User: The target is a HEPN domain-containing protein from the DPANN group: MKEIRIVLDRANELIKRADHMFYITYPLIKDNKLIITMAENISNGMSHAMDAILMYERLYKRISIYPEDFNVKMGIFRDSIAKRYNIEKEHINLIRDLKMFLEERKNSGAEFMKNDKYAFFNQKQELKSLGLDRIKQNLNMSKEFIRKVNGILTNVTTRF

The starting minibinder has 63 residues: REVIDLSDFDPDGSESRSPLDRILRLMARAFDRALGDDDGSDDEAAAARLLELYQELARLARQ

Co-folded model of the target and the binder:
Amino acid sequence: MKEIRIVLDRANELIKRADHMFYITYPLIKDNKLIITMAENISNGMSHAMDAILMYERLYKRISIYPEDFNVKMGIFRDSIAKRYNIEKEHINLIRDLKMFLEERKNSGAEFMKNDKYAFFNQKQELKSLGLDRIKQNLNMSKEFIRKVNGILTNVTTRF
Amino acid sequence: REVIDLSDFDPDGSESRSPLDRILRLMARAFDRALGDDDGSDDEAAAARLLELYQELARLARQ
């Protein structure tokens, strides 16, 4: 239980950092590299929240032992956990899509920014982009998701 | 990792003082067209143009 709380607290901290960057830091500095930093905090925050539920489900042996591989964890979360807790499909899709975007960026050859938008070409030479409008949408969805996860894990811990 | 910041390049500039400046101005235009939502010209052609211009920029930087 303590390890689960630590992971959940980290998830909450990361989302709060992204929120602060969006509403406070970015308006002051206007550095478009912050778009990527915000995306990273949102992605990692949501992943830690997912991990906290996976750890809880593993503690009570509702799921098998699983590796730390992101794709395996996503499969278990989508197929075994999301229905049980009525987790929105769009939250699951955001975790996958944002992780994929950031992984593709690590291997990009060319990156561009202009105004409030960031873009890069992936290894297939496809243009991928992310702007402040989508960061705001992603941030709001991440807050909804983590609020749901906090509620789930608070209810089960108070029963015991 | 080097990121090309196109914010300072006026796509509507009437005269370029260098081949490098002309390419960067054209890249700014292509970027705006590729990522613009306002006219529905979300445009694979503009993205391809941006890539072409970047490749030309890289060739000029080696000269």

Where do they meet?

Reply: Mainly on the target's strands between A110 and S129, plus nearby R105, K106, S108 and N115. Binder strand 1 pairs with E111 and M113, and two binder helices rest alongside. Swaps always name binder residues, and numbers above 100 belong to the target. All structures and binding changes here are computed, not measured.

User: Binder D32 forms a salt bridge with K114, A34 grazes L127, L35 touches K117 and S129, and L51 touches F121 and Q125. Does D32→E/A34→S/L35→H/L51→R leave binding unchanged?

Reply: No, predicted binding goes down. E32 keeps the bridge, and E32, H35 and R51 add hydrogen bonds. These may not repay the loss of two greasy leucines, though no swap is isolated.

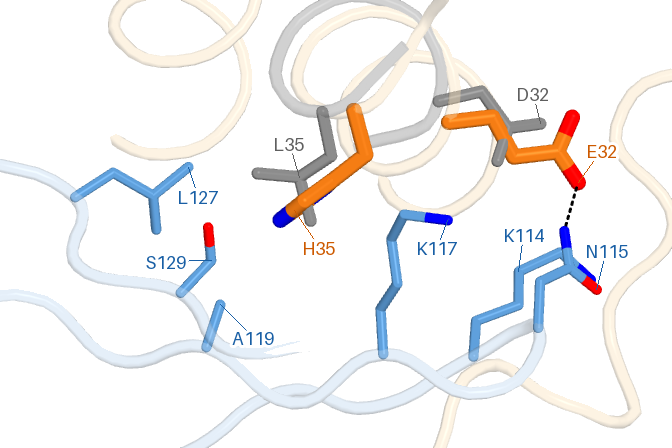
L35→H and D32→E near K114, K117 and S129, with old side chains gray, new ones orange and target residues blue. Each close-up shows one of several predicted models, with close polar atoms joined by dashes; a bond that most other predictions lack is treated as absent in the text.

User: Indicate whether L51→H alone, beside F121 and Q125, raises, lowers or preserves binding.

Reply: It roughly preserves it in the prediction. H51 keeps F121 but loses Q125, suggesting that the Q125 contact matters little.

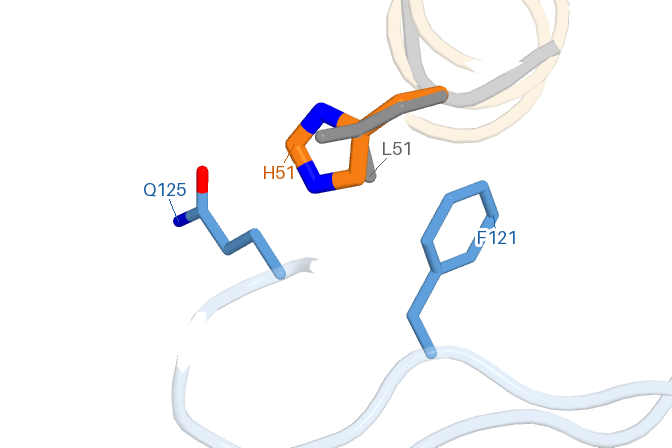
L51→H beside F121 and Q125.

User: I4 pairs with the target strand, I4 and M27 touch F112, D32 bridges to K114, and L50 meets F121. What is the expected effect of I4→M/M27→A/D32→K/L50→N?

Reply: It is expected to diminish binding sharply, and no reliable complex emerges. Plausibly K32 repels K114, while A27 and N50 remove hydrophobic cover from the target's rings.

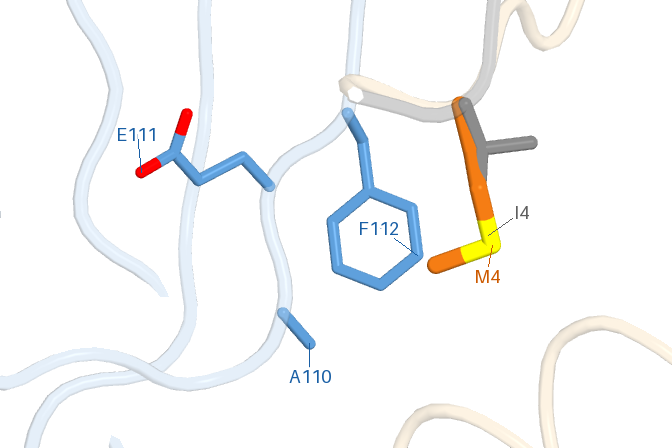
I4→M near A110, E111 and F112.

User: V3 and D5 rest on M113. Can you tell me whether V3→S/D5→F/D32→W/L50→V, also replacing the K114 and F121 partners, improves or worsens binding?

Reply: It is predicted to worsen it greatly, again without a trustworthy placement. Tryptophan cannot form the salt bridge, and valine may fall short of F121.

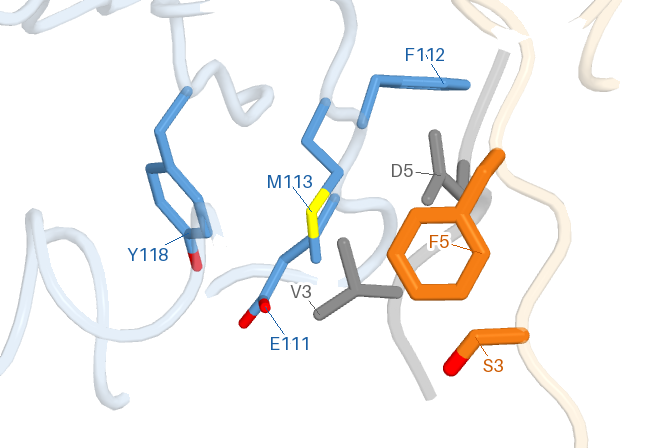
V3→S and D5→F near E111, M113 and Y118, overlaid on the running best's pose.

User: R1 bridges to E111 and hydrogen-bonds to the backbone of R105, K106 and S108. I4 touches F112, A47 touches L127, and Y54 touches A110 and F112. Tell me whether R1→D/I4→Y/A47→L/Y54→F affects binding.

Reply: It seems to: modelled binding weakens. Y4 adds A110 and F54 adds F121, but D1 loses arginine's bonds and puts negative charge beside E111, one likely cost.

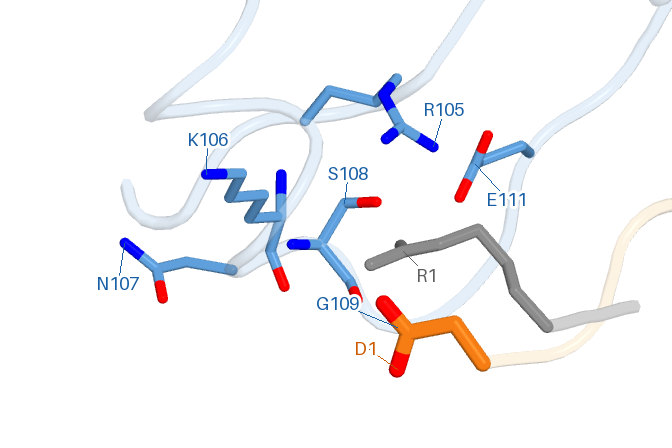
R1→D near R105, S108 and E111.

User: L6 pairs with the M113 backbone and leans on K114. Does L6→Q leave binding unchanged?

Reply: Yes, essentially unchanged in the model. Q6 keeps both contacts and hydrogen-bonds to the N115 backbone, while R1 loses some bonds. Backbone pairing probably matters more here than the side chain.

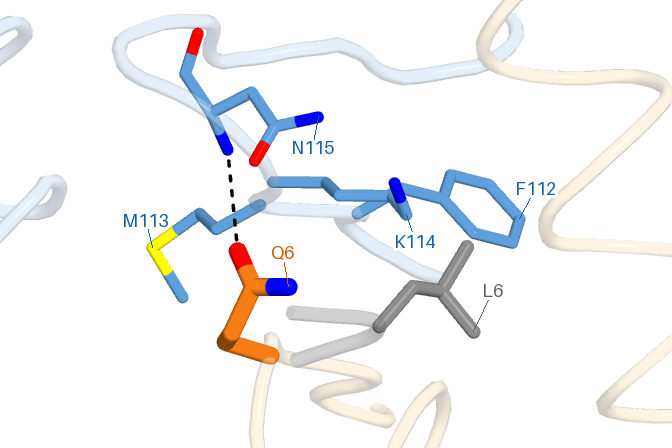
L6→Q beside M113, K114 and N115.

User: Loop residue D42 has no stable target contact. Indicate whether D42→I raises, lowers or preserves binding.

Reply: It raises predicted binding, and this candidate becomes the running best. I42 settles against L127, and binder G36 gains a backbone hydrogen bond to K117. A hydrophobic side chain likely suits that leucine better than a charge.

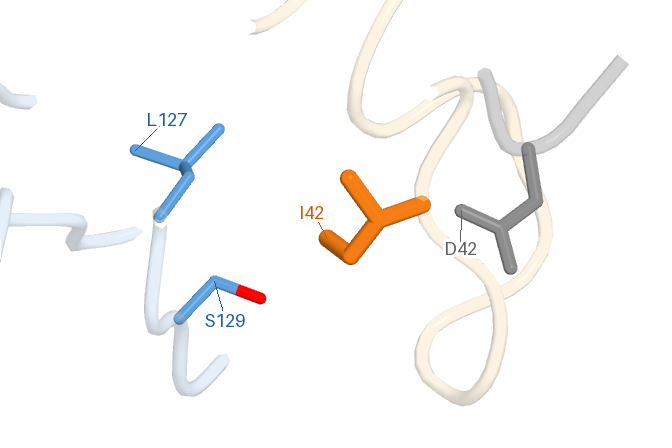
D42→I near L127 and S129.

User: I4 and L6 pair with the strand, D5 touches M113, and F31 spans F112, M113, K114, K117 and A119. What is the expected effect of I4→L/D5→E/L6→Y/F31→L?

Reply: It is expected to diminish binding greatly. L31 reaches only F112 and K114, L4 loses its backbone bond to M113, and Y6 no longer touches F112. A new salt bridge from E5 to the target's K33 apparently cannot offset the thinner core.

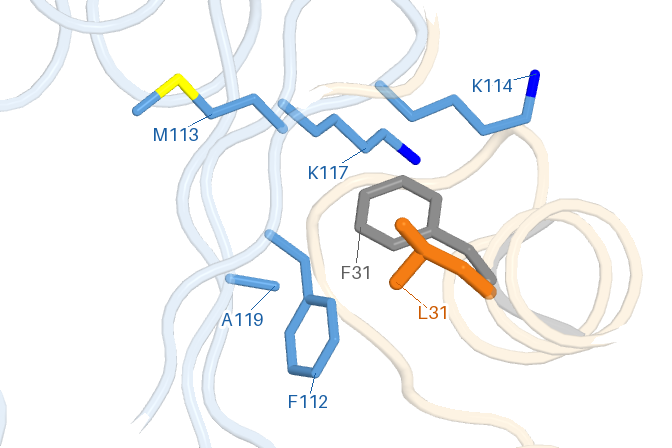
F31→L near F112, K114, K117 and A119.

User: E2 grazes E111, V3 touches E111 and M113, D37 brushes K117, and R62 has no steady partner. Can you tell me whether E2→L/V3→I/D37→G/R62→A improves or worsens binding?

Reply: Neither; the prediction looks neutral, so the running best stays. I3 additionally reaches the target's K33, F112 and Y118, while G36 loses its bond to K117. Broader contact need not mean a better design.

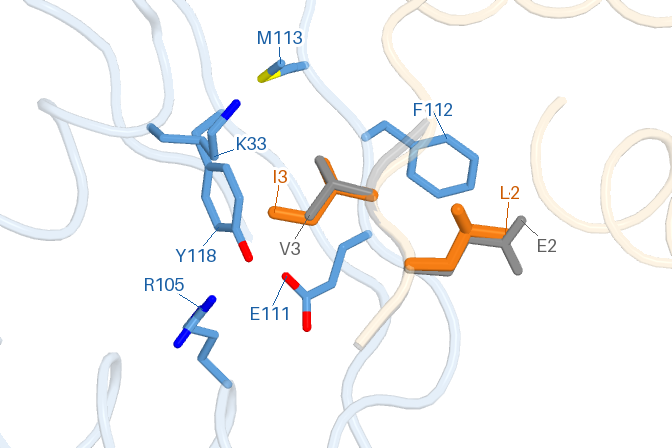
V3→I and E2→L near the target's K33, E111, M113 and Y118.

User: E2 and V3 sit by E111, S7 bonds to the N115 backbone, and P11 makes no lasting contact. Tell me whether E2→M/V3→T/S7→E/P11→G affects binding.

Reply: It seems to: computed binding improves, and all four swaps join I42 in the running best. M2 pairs with the G109 and E111 backbone, T3 hydrogen-bonds to E111, and E7 keeps the N115 bond. Binder D10 now bridges to K114, and D32 bonds to N115. Longer strand pairing may help, but the credit is shared.

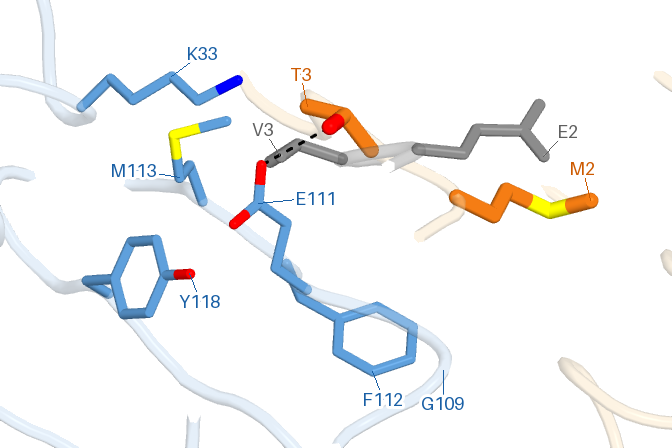
V3→T and E2→M near G109, E111 and M113.

User: D10 bridges to K114, F31 covers F112 through K114 plus K117, L35 touches K117, L127 and S129, and A47 meets L127. Does D10→E/F31→M/L35→M/A47→S leave binding unchanged?

Reply: No, predicted binding goes down. E10 loses the bridge, while the other positions keep their partners and M35 adds A119. The bridge may matter, and flexible methionine may fit less snugly than a ring.

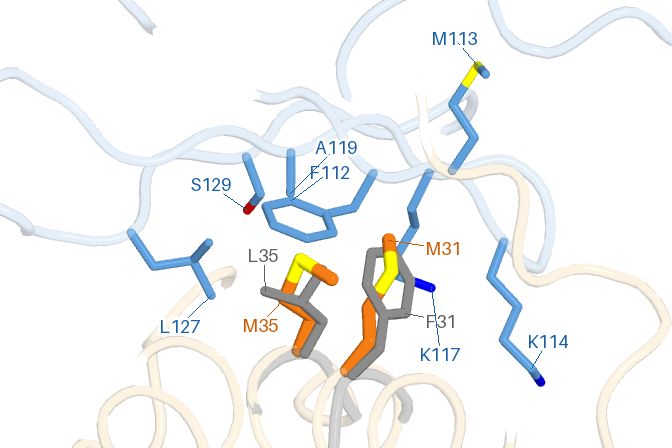
F31→M and L35→M near F112, K117, A119 and L127.

User: Indicate whether A47→L alone, against L127, raises, lowers or preserves binding.

Reply: It lowers predicted binding substantially. L47 still touches L127, and F31 loses M113. The contacts explain little, but the larger side chain may crowd a tight spot.

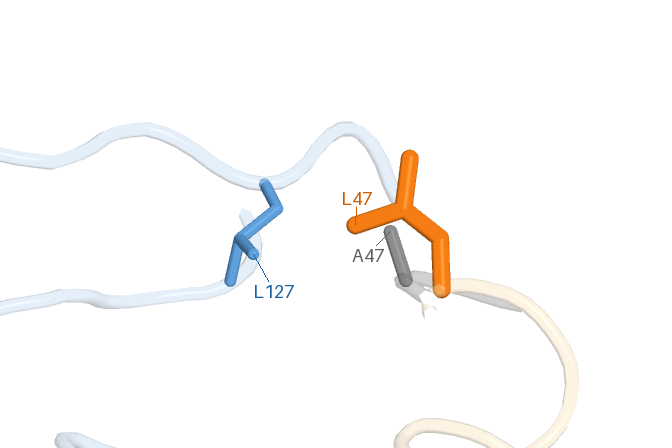
A47→L beside L127.

User: I4 touches F112, A28 and D32 meet K114, and I42 touches L127. What is the expected effect of I4→Y/A28→K/D32→Q/I42→V?

Reply: It is expected to diminish binding sharply. Y4 stays paired, but K28 brings positive charge beside K114, the bridges from positions 10 and 32 vanish, and V42 hardly reaches L127. A new bridge from E7 to K114 seems insufficient compensation.

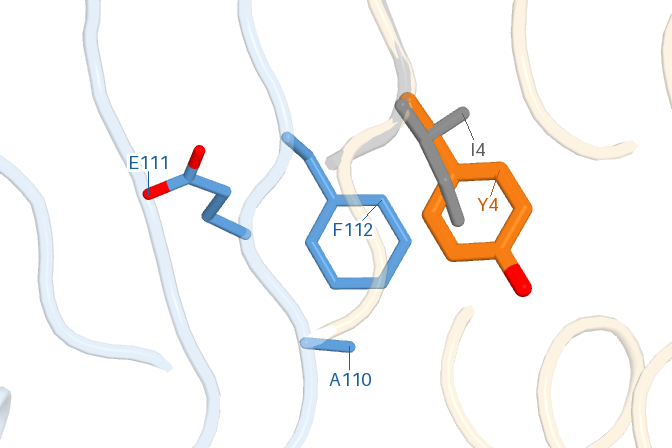
I4→Y near A110, E111 and F112.

User: M2 and L6 pair with the strand, D5 grazes M113, and M27 touches F112. Can you tell me whether M2→W/D5→E/L6→I/M27→G improves or worsens binding?

Reply: It worsens it considerably in the model. W2 and I6 keep their pairing, but G27 leaves F112, and E7, D10 and A28 lose contacts. Glycine is a plausible culprit, since it removes packing and tends to destabilize helices.

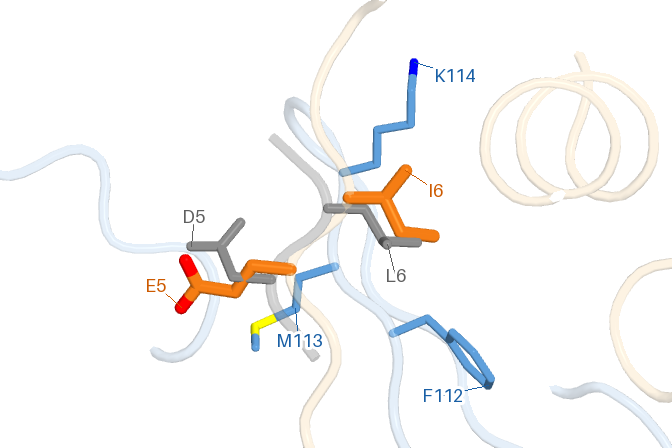
L6→I and D5→E near F112, M113 and K114.

User: R1 bonds to R105 and S108, M2 pairs with G109 and E111, A28 touches K114, and F31 reaches from F112 to K117. Tell me whether R1→Q/M2→S/A28→Y/F31→M affects binding.

Reply: It seems to: predicted binding weakens. S2 stays paired and Y28 bonds to N115, but Q1 holds only S108, M31 loses K117, and the D10 bridge disappears. Several losses probably add up.

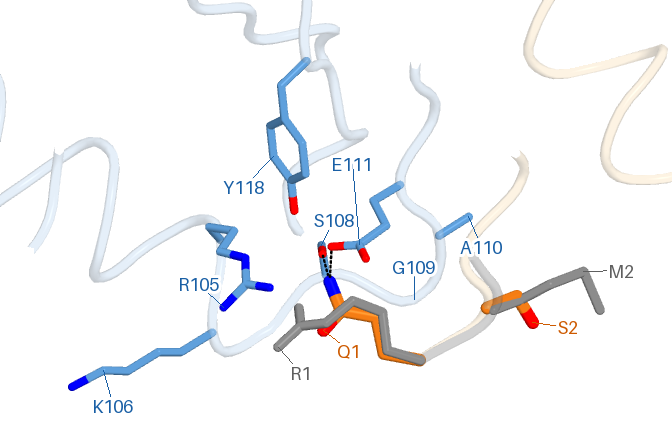
R1→Q and M2→S near R105, S108, G109 and E111.

User: T3 bonds to E111, E7 bonds to N115, I42 touches L127, and L50 meets F112, F121 and L127. Does T3→L/E7→I/I42→V/L50→N leave binding unchanged?

Reply: No, predicted binding drops steeply, with no dependable arrangement of the complex. That happens in every candidate replacing L50, which suggests it anchors the hydrophobic patch, although it never changes alone.

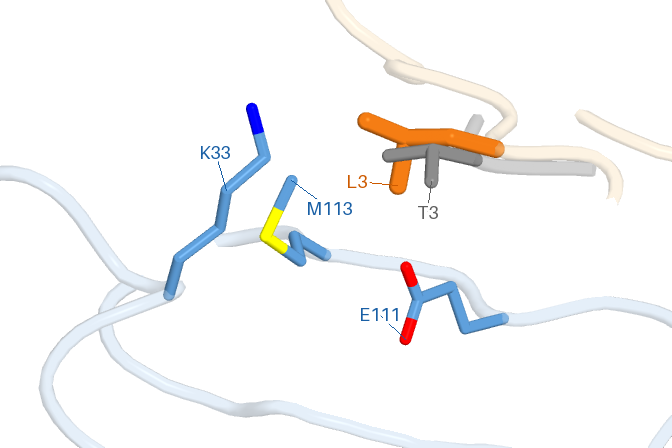
T3→L near the target's K33, E111 and M113.

User: Helix residue A46 has no steady target contact. Indicate whether A46→G raises, lowers or preserves binding.

Reply: It approximately preserves computed binding. G46 also stays clear of the target, so there is probably little to lose.

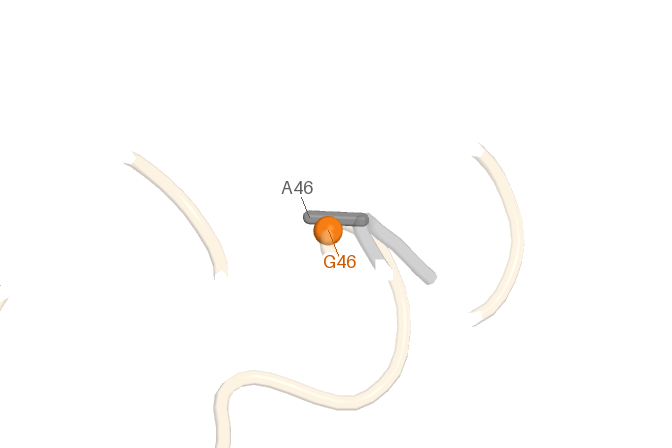
A46→G, with no target residue close enough to draw.

User: E7 bonds to N115, F31 spans F112 to K117, and I42 and A47 touch L127. What is the expected effect of E7→K/F31→V/I42→V/A47→S?

Reply: It is expected to diminish binding. V42 and S47 keep L127, but K7 loses the N115 bond and V31 retains only K114. Valine is likely too small to replace the ring.

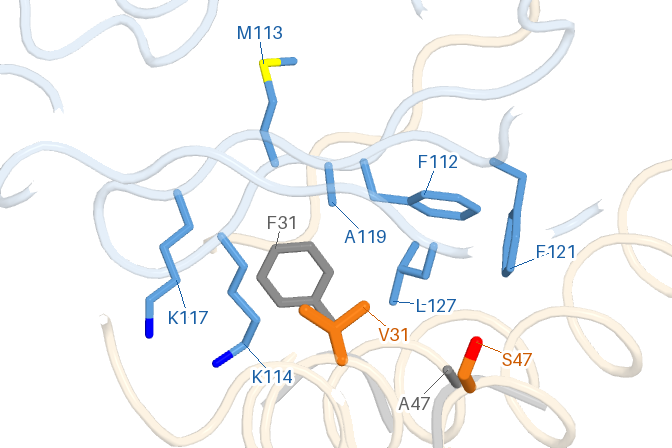
F31→V and A47→S near F112, K114, F121 and L127.

User: Which design is best overall?

Reply: The one carrying E2→M/V3→T/S7→E/P11→G/D42→I, predicted to bind far better than the start, with a confidently modelled interface: RMTIDLEDFDGDGSESRSPLDRILRLMARAFDRALGDDDGSIDEAAAARLLELYQELARLARQ

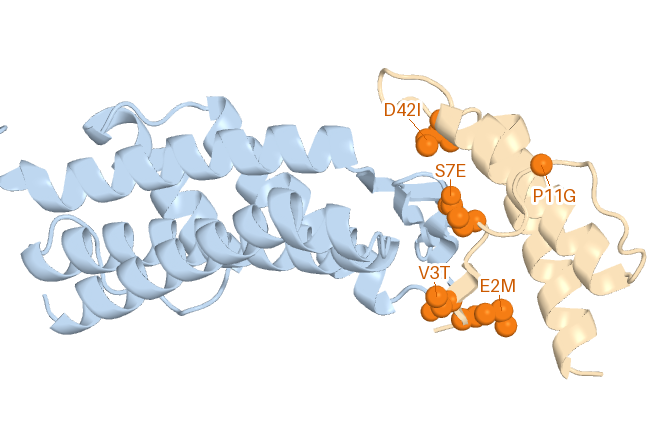
The final complex, with the target pale blue, the binder pale orange and the changed side chains as orange spheres.

User: What does this target want from a binder?

Reply: The predictions favor a strand whose positions 2, 4 and 6 pair with the backbone of G109, E111 and M113, with arginine at 1 and threonine at 3 beside E111. They favor hydrophobic cover for F112, F121 and L127 from I4, M27, F31, I42 and L50, a small alanine at 47, and aspartates at 10 and 32 facing K114. Positions 6, 46 and 51 tolerate the single swaps tried.

They disfavor bulk at 47. On weaker evidence from combined swaps, they also disfavor shrinking M27, replacing R1, F31 or L50, and placing positive charge beside K114.